# Mutating a nanobody against a YrhB domain-containing protein

The target is a YrhB domain-containing protein from Acetobacteraceae.

Target sequence: MRRALLAAALAACAPLRAEEERMSGQSPRAPGPVRDRATAIAVAMEAVAAADPTTDWVPVEEATRERPFGWVVFYTTRAHRETGEPRFMKPGNGPVAVERAMGQVTMLPSAGNPDFVIGVFEAAWTERQRR

Starting nanobody, numbered sequentially along the chain: QVQLQESGGGLVQAGGSLRLSCAVSGSTSNIVTLDWYRQAPGKQRELVASLLFFGSTKYADSVKGRFTITRDNAKNTVYLQMNSLKPEDTAVYYCHALVLVDRSRLKVENYWGQGTQVTVSS

Predicted complex (target, then binder):
Amino acid sequence: MRRALLAAALAACAPLRAEEERMSGQSPRAPGPVRDRATAIAVAMEAVAAADPTTDWVPVEEATRERPFGWVVFYTTRAHRETGEPRFMKPGNGPVAVERAMGQVTMLPSAGNPDFVIGVFEAAWTERQRR
Amino acid sequence: QVQLQESGGGLVQAGGSLRLSCAVSGSTSNIVTLDWYRQAPGKQRELVASLLFFGSTKYADSVKGRFTITRDNAKNTVYLQMNSLKPEDTAVYYCHALVLVDRSRLKVENYWGQGTQVTVSS
């Protein structure tokens, strides 16, 4: 029983190698803090484009959420943005967390409930601040 | 409850390599992060490497490119591969897990191993 839950919870955990990180664990982002929403969107979309340069990804700017750690940026394909038609949606476009203090970017999974994934990320971030 | 047990520490010459292991047991299905921290004498404990449950990794600037965190799901073990070791890497290294204990309130708890000493000689 517990083995099945473990497999489901960890199904997305892939082997990690330093060489697999396209950005080497750091992005060429704004130097230092991210101080506003527009900069957070720009930083996020830079990381999105680096991760998938073949898709015309655009931000859904009005969906951007501010959180204690910084911002959460949502994005989709230009075709979906312009037409609203589901056939232009592309999977793997989970939201992007941008931390205020260092401009650090984390690509979150494209789970059906973004509130849960954002909440888990924020809980982890909050615990790190208490250290 | 999650239990963490480190191994693989020891004495190594500068430029050498070590691989630390952390055996993870107990209720592992709600782990949010698995991490390595270190504490050098007279310094605060610092995050070295972090592995989020969806596979994203983060590293301290001081170890980037030299250290790699990985996980073997079949063995419930997380590793820290440490290459090109320097005397300033000398510290007690701790395995850490952040575990989701209440999904509705998003409450998390910290679990720590006992630590393993790494000493890098000149």

All structures and binding outcomes here are computed predictions, not measurements.

## V32D/R103Y

Predicted affinity for the V32D/R103Y variant falls sharply. In the parent, the starting nanobody, V32 in CDR1 rests against target V120, and R103 in CDR3 lies against target F116. The variant has no reliable pose. Placing a charge against a hydrophobic helix is probably costly, but the two mutations cannot be judged separately.

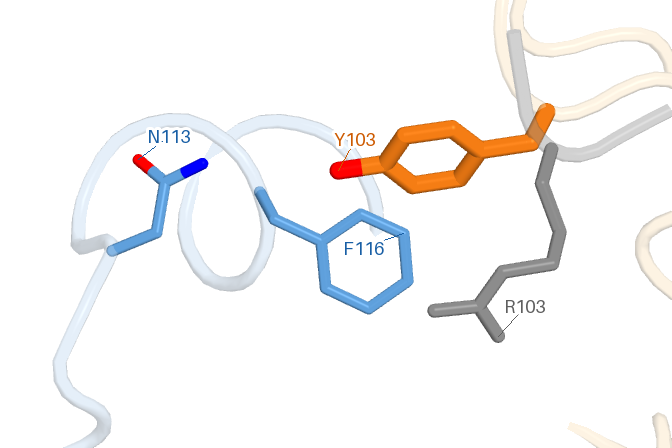
R103Y overlaid on the parent's pose near target N113 and F116, with the old side chain gray, the new one orange and target residues blue. Dashes in these pictures mark polar contacts in a single prediction; the discussion ignores those that don't recur across predictions.

## F54L

F54L is modeled next, and it appears to impair binding severely. The parent's F54, in CDR2, nestles against target T106, L108 and P109; with leucine, no convincing complex forms in the model. Leucine is also hydrophobic, so this patch seems to need the size or flat shape of the ring.

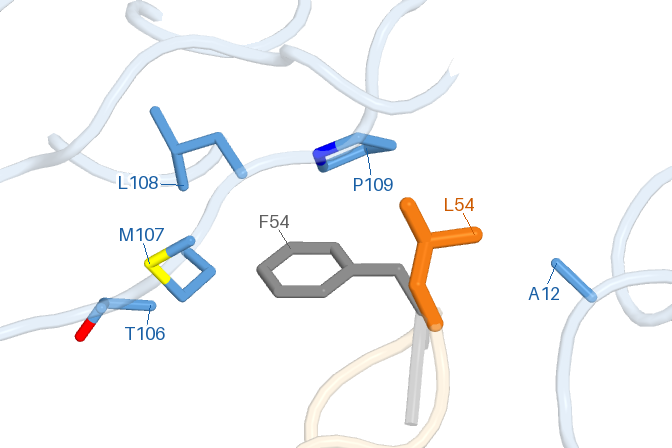
F54L overlaid on the parent's pose, with target T106, M107, L108 and P109.

## F54Y/L98Y

If F54Y/L98Y is introduced, the predicted verdict is a large impairment. The first mutation adds a hydroxyl to the ring beside target L108 and P109. The second enlarges a CDR3 residue that sits against target A124 and E127. Either could crowd the interface, but there is no dependable pose to inspect.

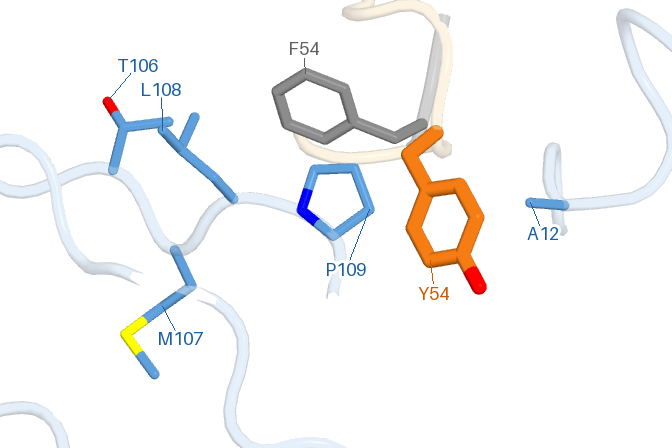
F54Y overlaid on the parent's pose, with target T106, M107, L108 and P109.

## T33F/F54Y

The binder receives T33F/F54Y, and the computed outcome is a steep decline in binding. The parent's T33, in CDR1, only grazes target A124 and R128, which need not mean there is room for a ring. Again the pose is unresolved. Both variants with F54Y fare badly, casting suspicion on it without isolating it.

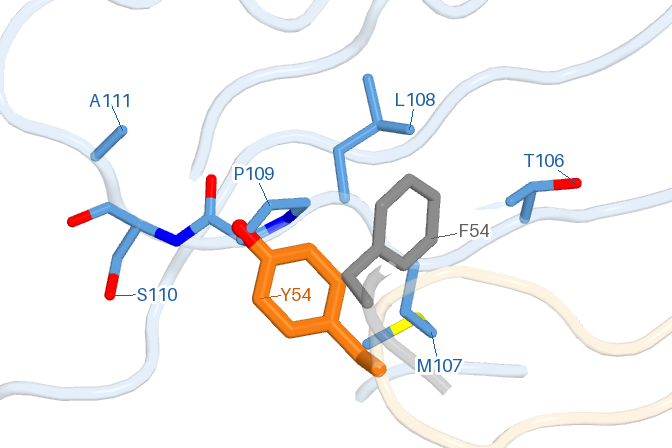
F54Y overlaid on the parent's pose, beside target residues T106 through A111.

## T57I/L100I

With T57I/L100I, the modeled association seems to deteriorate greatly. The parent's T57, in CDR2, has no lasting target contact, while L100 in CDR3 leans on target F116. The variant cannot be placed with confidence, and the contacts do not explain why such modest changes cost so much.

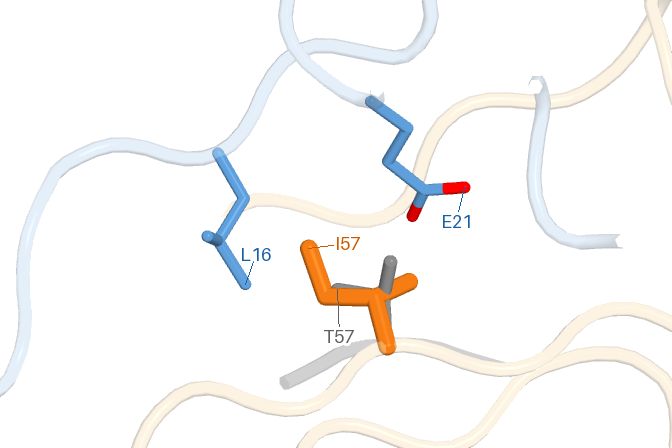
T57I overlaid on the parent's pose, with target L16 and E21.

## T28S/L52Y

Predicted affinity for the T28S/L52Y variant rises sharply. Binder position 28, in CDR1, has no steady contact before or after. In CDR2, L52 only brushes target T106, F121 and R128, whereas Y52 packs against target F121 and hydrogen-bonds to target R128. The pose shifts, and binder S56 gains a hydrogen bond to the backbone of target M107.

Tyrosine suits a site with an aromatic and a polar neighbor, offering a ring to one and a hydroxyl to the other. L52Y is thus the likelier cause, although it is not tested alone. Both mutations are carried into the new parent.

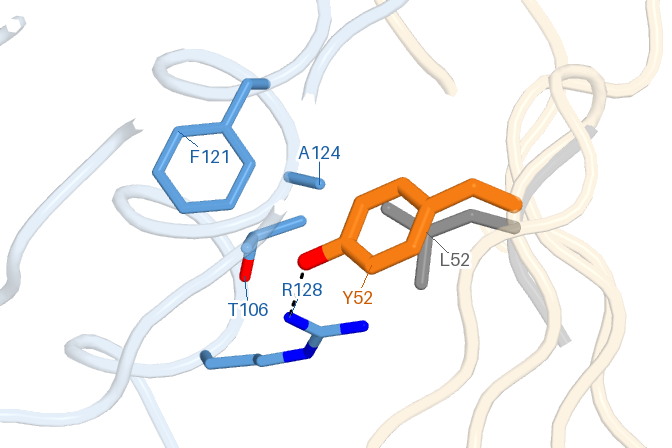
L52Y with target T106, F121, A124 and R128.

## S56M/L98M

Here the model carries S56M/L98M, which appears to weaken binding greatly. Binder M56, in CDR2, gives up serine's hydrogen bond to the target M107 backbone and rests on target T106 instead. Binder M98 keeps leucine's contacts with target A124 and E127, and the pose shifts. The lost hydrogen bond is a plausible cause, though methionine's flexibility may also cost something.

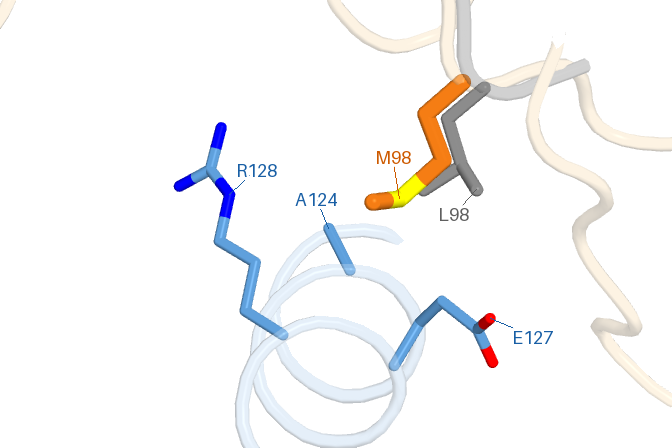
L98M with target A124, E127 and R128.

## S56I/L98F

If S56I/L98F is introduced, the prediction is a clear impairment. Binder I56 also lacks the backbone hydrogen bond and only skims target T106, M107 and P109. Binder F98 reaches target R128 as well as A124 and E127.

As the pose shifts, binder F53 meets target F116, binder V108 meets target A123, and binder K58 hydrogen-bonds to target T106 and escapes the like charge of target R128. However, binder F54 leaves target T106, and binder N110 loses its hydrogen bond to target E127. The gains apparently do not repay the losses.

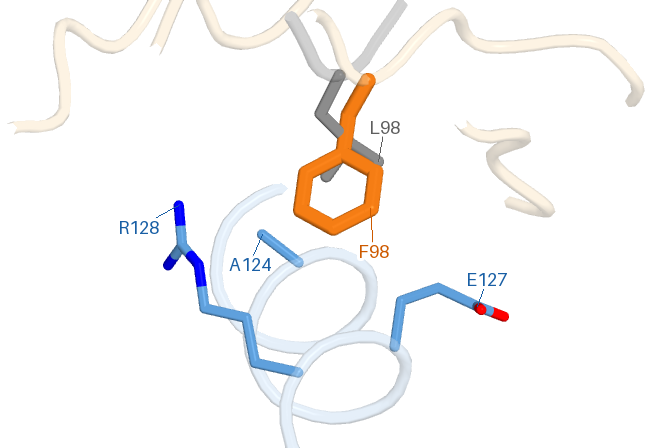
L98F with target A124, E127 and R128.

## V32F/S56G

The binder is changed by V32F/S56G, and predicted binding drops steeply. No trustworthy pose remains. Phenylalanine may be too bulky where binder V32 meets target V120, while glycine removes the side chain of binder S56, the hydrogen-bond partner of target M107, and loosens CDR2. Either could be responsible.

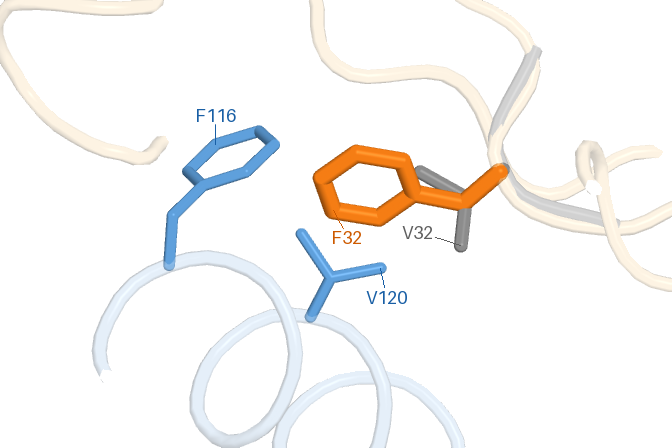
V32F overlaid on the parent's pose, with target F116 and V120.

## L106T

With L106T, the computed association deteriorates severely. The parent's L106, in CDR3, covers target F116 and G119. Threonine makes no steady contact, and the binder adopts a different pose. Glycine leaves a shallow hollow on a helix, which leucine probably fills better than the shorter, more polar threonine.

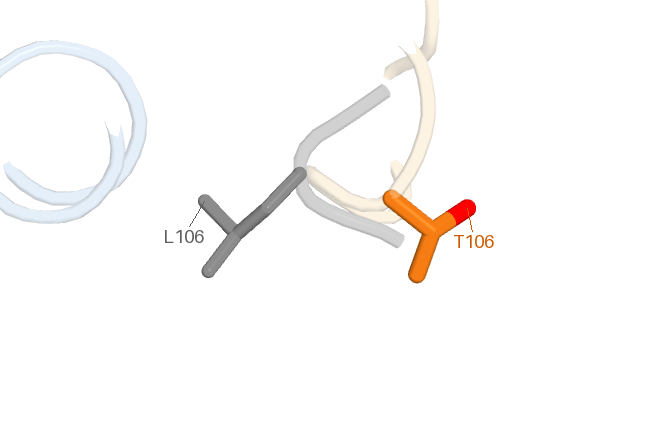
L106T with the parent laid onto the variant's pose, where no target residue is near enough to draw.

## L100I

Predicted affinity for the L100I variant stays about the same. Isoleucine packs against target F116 as leucine does, suggesting that either branched hydrocarbon serves. Binder F53 gains contact with target F116 and binder K58 with target R128, while binder F54 loses target T106. The mutation is not kept. This result points toward T57I in the earlier T57I/L100I pair, although the parent has since changed.

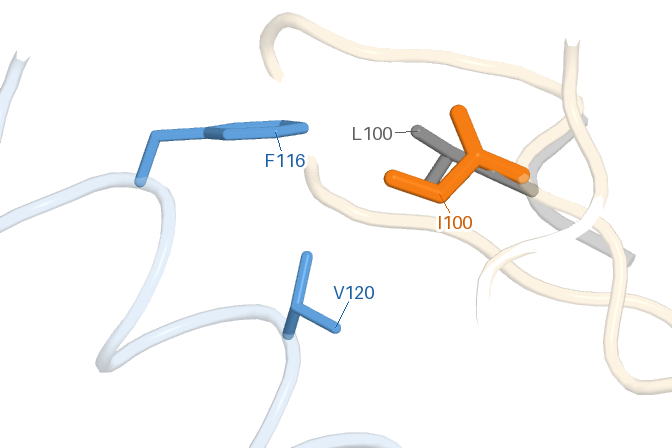
L100I with target F116 and V120.

## D35G/L98N

Modeling D35G/L98N suggests a severe impairment of binding. The parent's D35, in CDR1, forms a salt bridge with target R128, which glycine cannot make. Asparagine puts a polar amide where binder L98 meets target A124 and E127. Both losses could matter, and the variant has no credible pose to distinguish them.

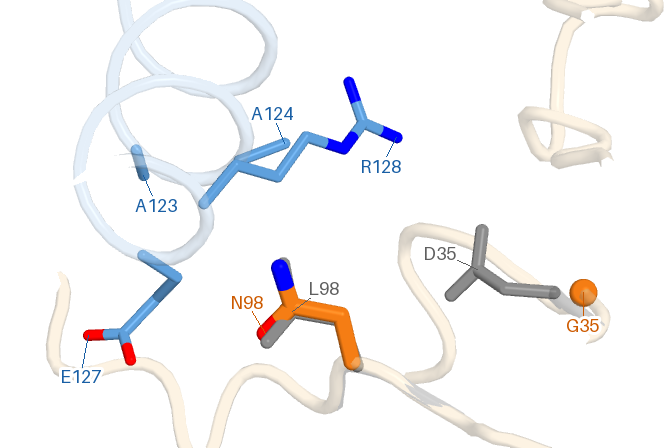
D35G/L98N overlaid on the parent's pose, with target A123, A124, E127 and R128.

## Y52L/F54N

If Y52L/F54N is introduced, the expected result is much weaker binding. Restoring leucine removes the ring and hydroxyl that engage target F121 and R128. Asparagine replaces binder F54, which in this parent touches target V117 as well as T106, L108 and P109. The model settles on no reliable arrangement.

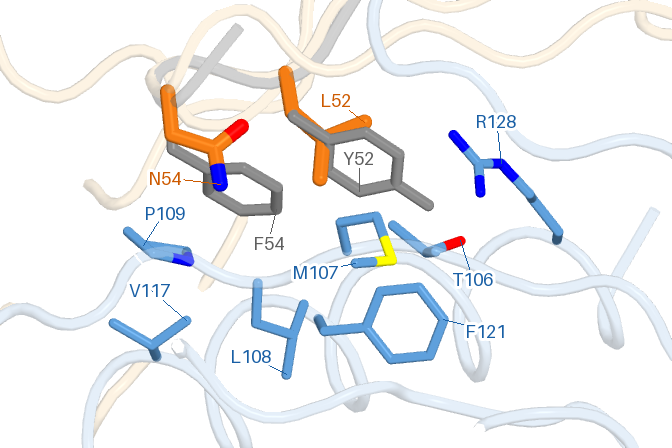
Y52L/F54N overlaid on the parent's pose, with target T106 through P109, V117, F121 and R128.

## F54N

A single change is made, F54N, and the predicted outcome is a large decline in binding. Even with binder Y52 intact, the pose is unresolved, so F54N alone could account for the previous result. A small polar amide seems a poor cover for target L108, P109 and V117.

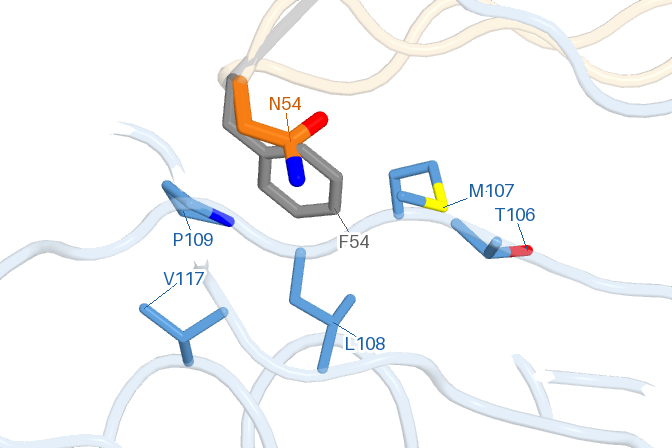
F54N overlaid on the parent's pose, with target T106 through P109 and V117.

## F54P/L100K

With F54P/L100K, the modeled association seems to worsen drastically. Proline removes the CDR2 ring from the patch around target L108 and constrains the backbone. Lysine brings a charge to the hydrophobic contact with target F116. Neither looks suitable, but their effects cannot be separated, and no firm pose emerges.

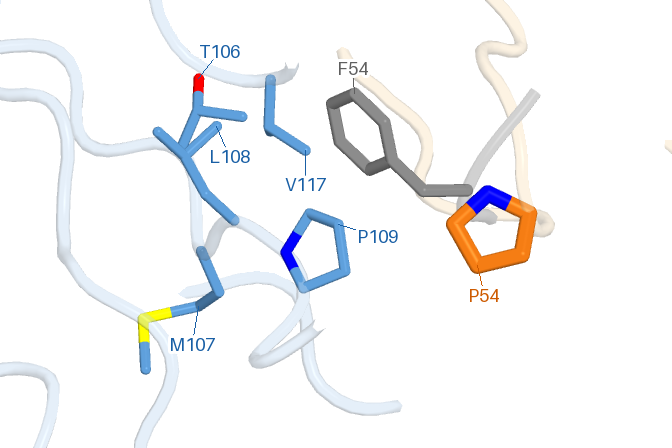
F54P overlaid on the parent's pose, with target T106 through P109 and V117.

## F54D/R103L

Predicted affinity for the F54D/R103L variant drops far below the parent's. The binder takes a different pose, in which its D54 has no stable contact and its L103 lies against target A124, whereas R103 lay against target F116. Burying aspartate in the greasy patch that held binder F54 would be costly, which may explain the move, although R103L could contribute.

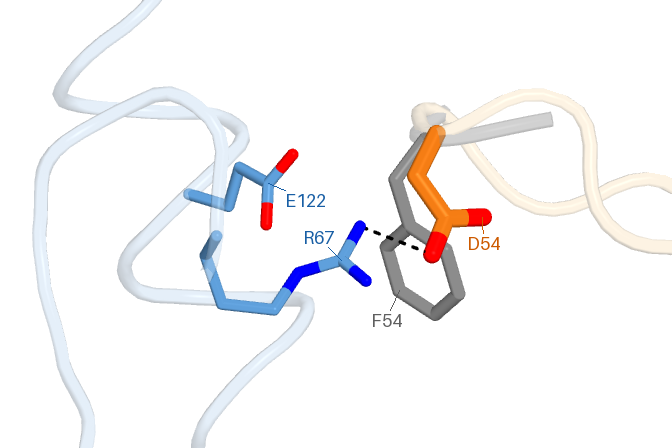
F54D with the parent laid onto the variant's pose, near target R67 and E122.

## Y52H/F54S

The modeled mutations are Y52H/F54S, and they appear to impair binding heavily. Histidine is shorter than tyrosine and may not reach both target F121 and R128. Serine offers little to cover target L108, P109 and V117. The complex is too uncertain to show new contacts or apportion the loss.

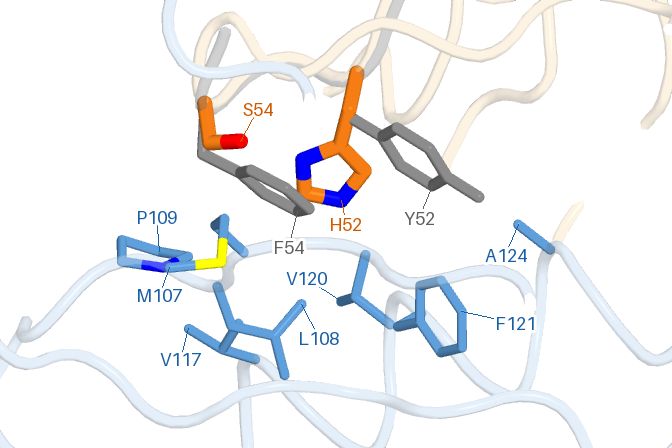
Y52H/F54S overlaid on the parent's pose, with target L108, P109, V117, V120 and F121 among the residues drawn.

## S50A

If S50A is introduced, the predicted verdict is a clear improvement. The parent's S50, in CDR2, hydrogen-bonds to target R128, which alanine only grazes. Binder V108 gains contact with target A123, while binder F54 loses target T106.

The contacts do not fully explain the gain. In the parent, target R128 also pairs with binder Y52 and D35, so the serine's bond may be dispensable, and removing the hydroxyl may ease packing. The mutation is kept.

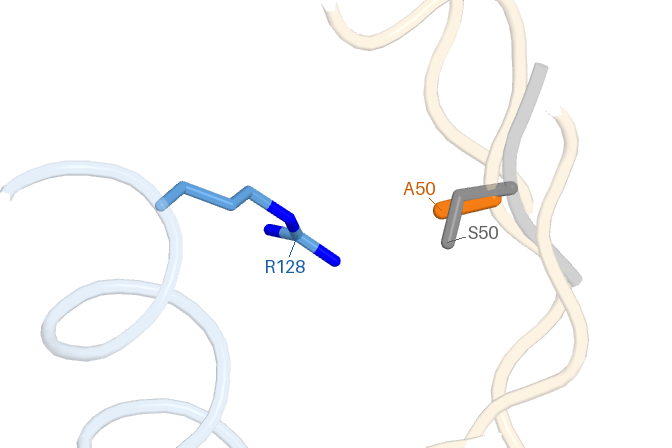
S50A with target R128.

## The resulting design

The best design carries T28S/S50A/L52Y. It is predicted to bind far better than the starting nanobody, with a confidently modeled interface.

Final sequence: QVQLQESGGGLVQAGGSLRLSCAVSGSSSNIVTLDWYRQAPGKQRELVAALYFFGSTKYADSVKGRFTITRDNAKNTVYLQMNSLKPEDTAVYYCHALVLVDRSRLKVENYWGQGTQVTVSS

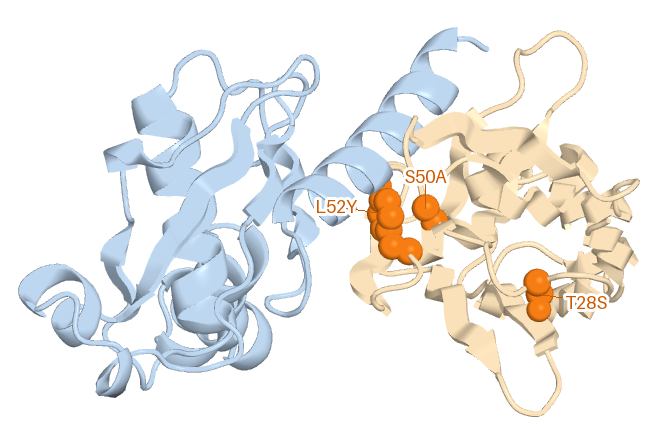
The whole final complex, with the target pale blue, the binder pale orange and side chains that differ from the start as orange spheres.

## What this target wants from a binder

The predictions favor hydrophobic cover for the target's helical face from F116 to R128 and the neighboring loop, held in place by well-positioned polar contacts.

In CDR2, they favor phenylalanine at binder position 54, against target L108, P109 and V117. Leucine and asparagine each fare badly there alone, as does every pair that alters it. They also favor tyrosine at binder 52 for target F121 and R128, and alanine over serine at binder 50. Binder S56 hydrogen-bonds to the target M107 backbone, and every variant replacing it scores worse, though always with a second mutation.

Along the helix, the modeled interface uses binder V32 and F53 on target V120, and binder F53, L100, R103 and L106 around target F116. Binder position 100 accepts isoleucine, whereas 106 favors leucine over threonine. Binder L98 and V108 cover target A123, A124 and E127 between them, and framework L47 rests on target R128. A salt bridge from binder K58 to target E99 and a hydrogen bond from binder N110 to target E127 add polar support.

The predictions argue against smaller or polar side chains at binder 54 and 106 and, less certainly, against charge at 32 or 100, added bulk at 32, 33 or 98, and removal of binder D35. They favor a close fit over simply adding contacts, since even a hydrogen bond can be worth giving up.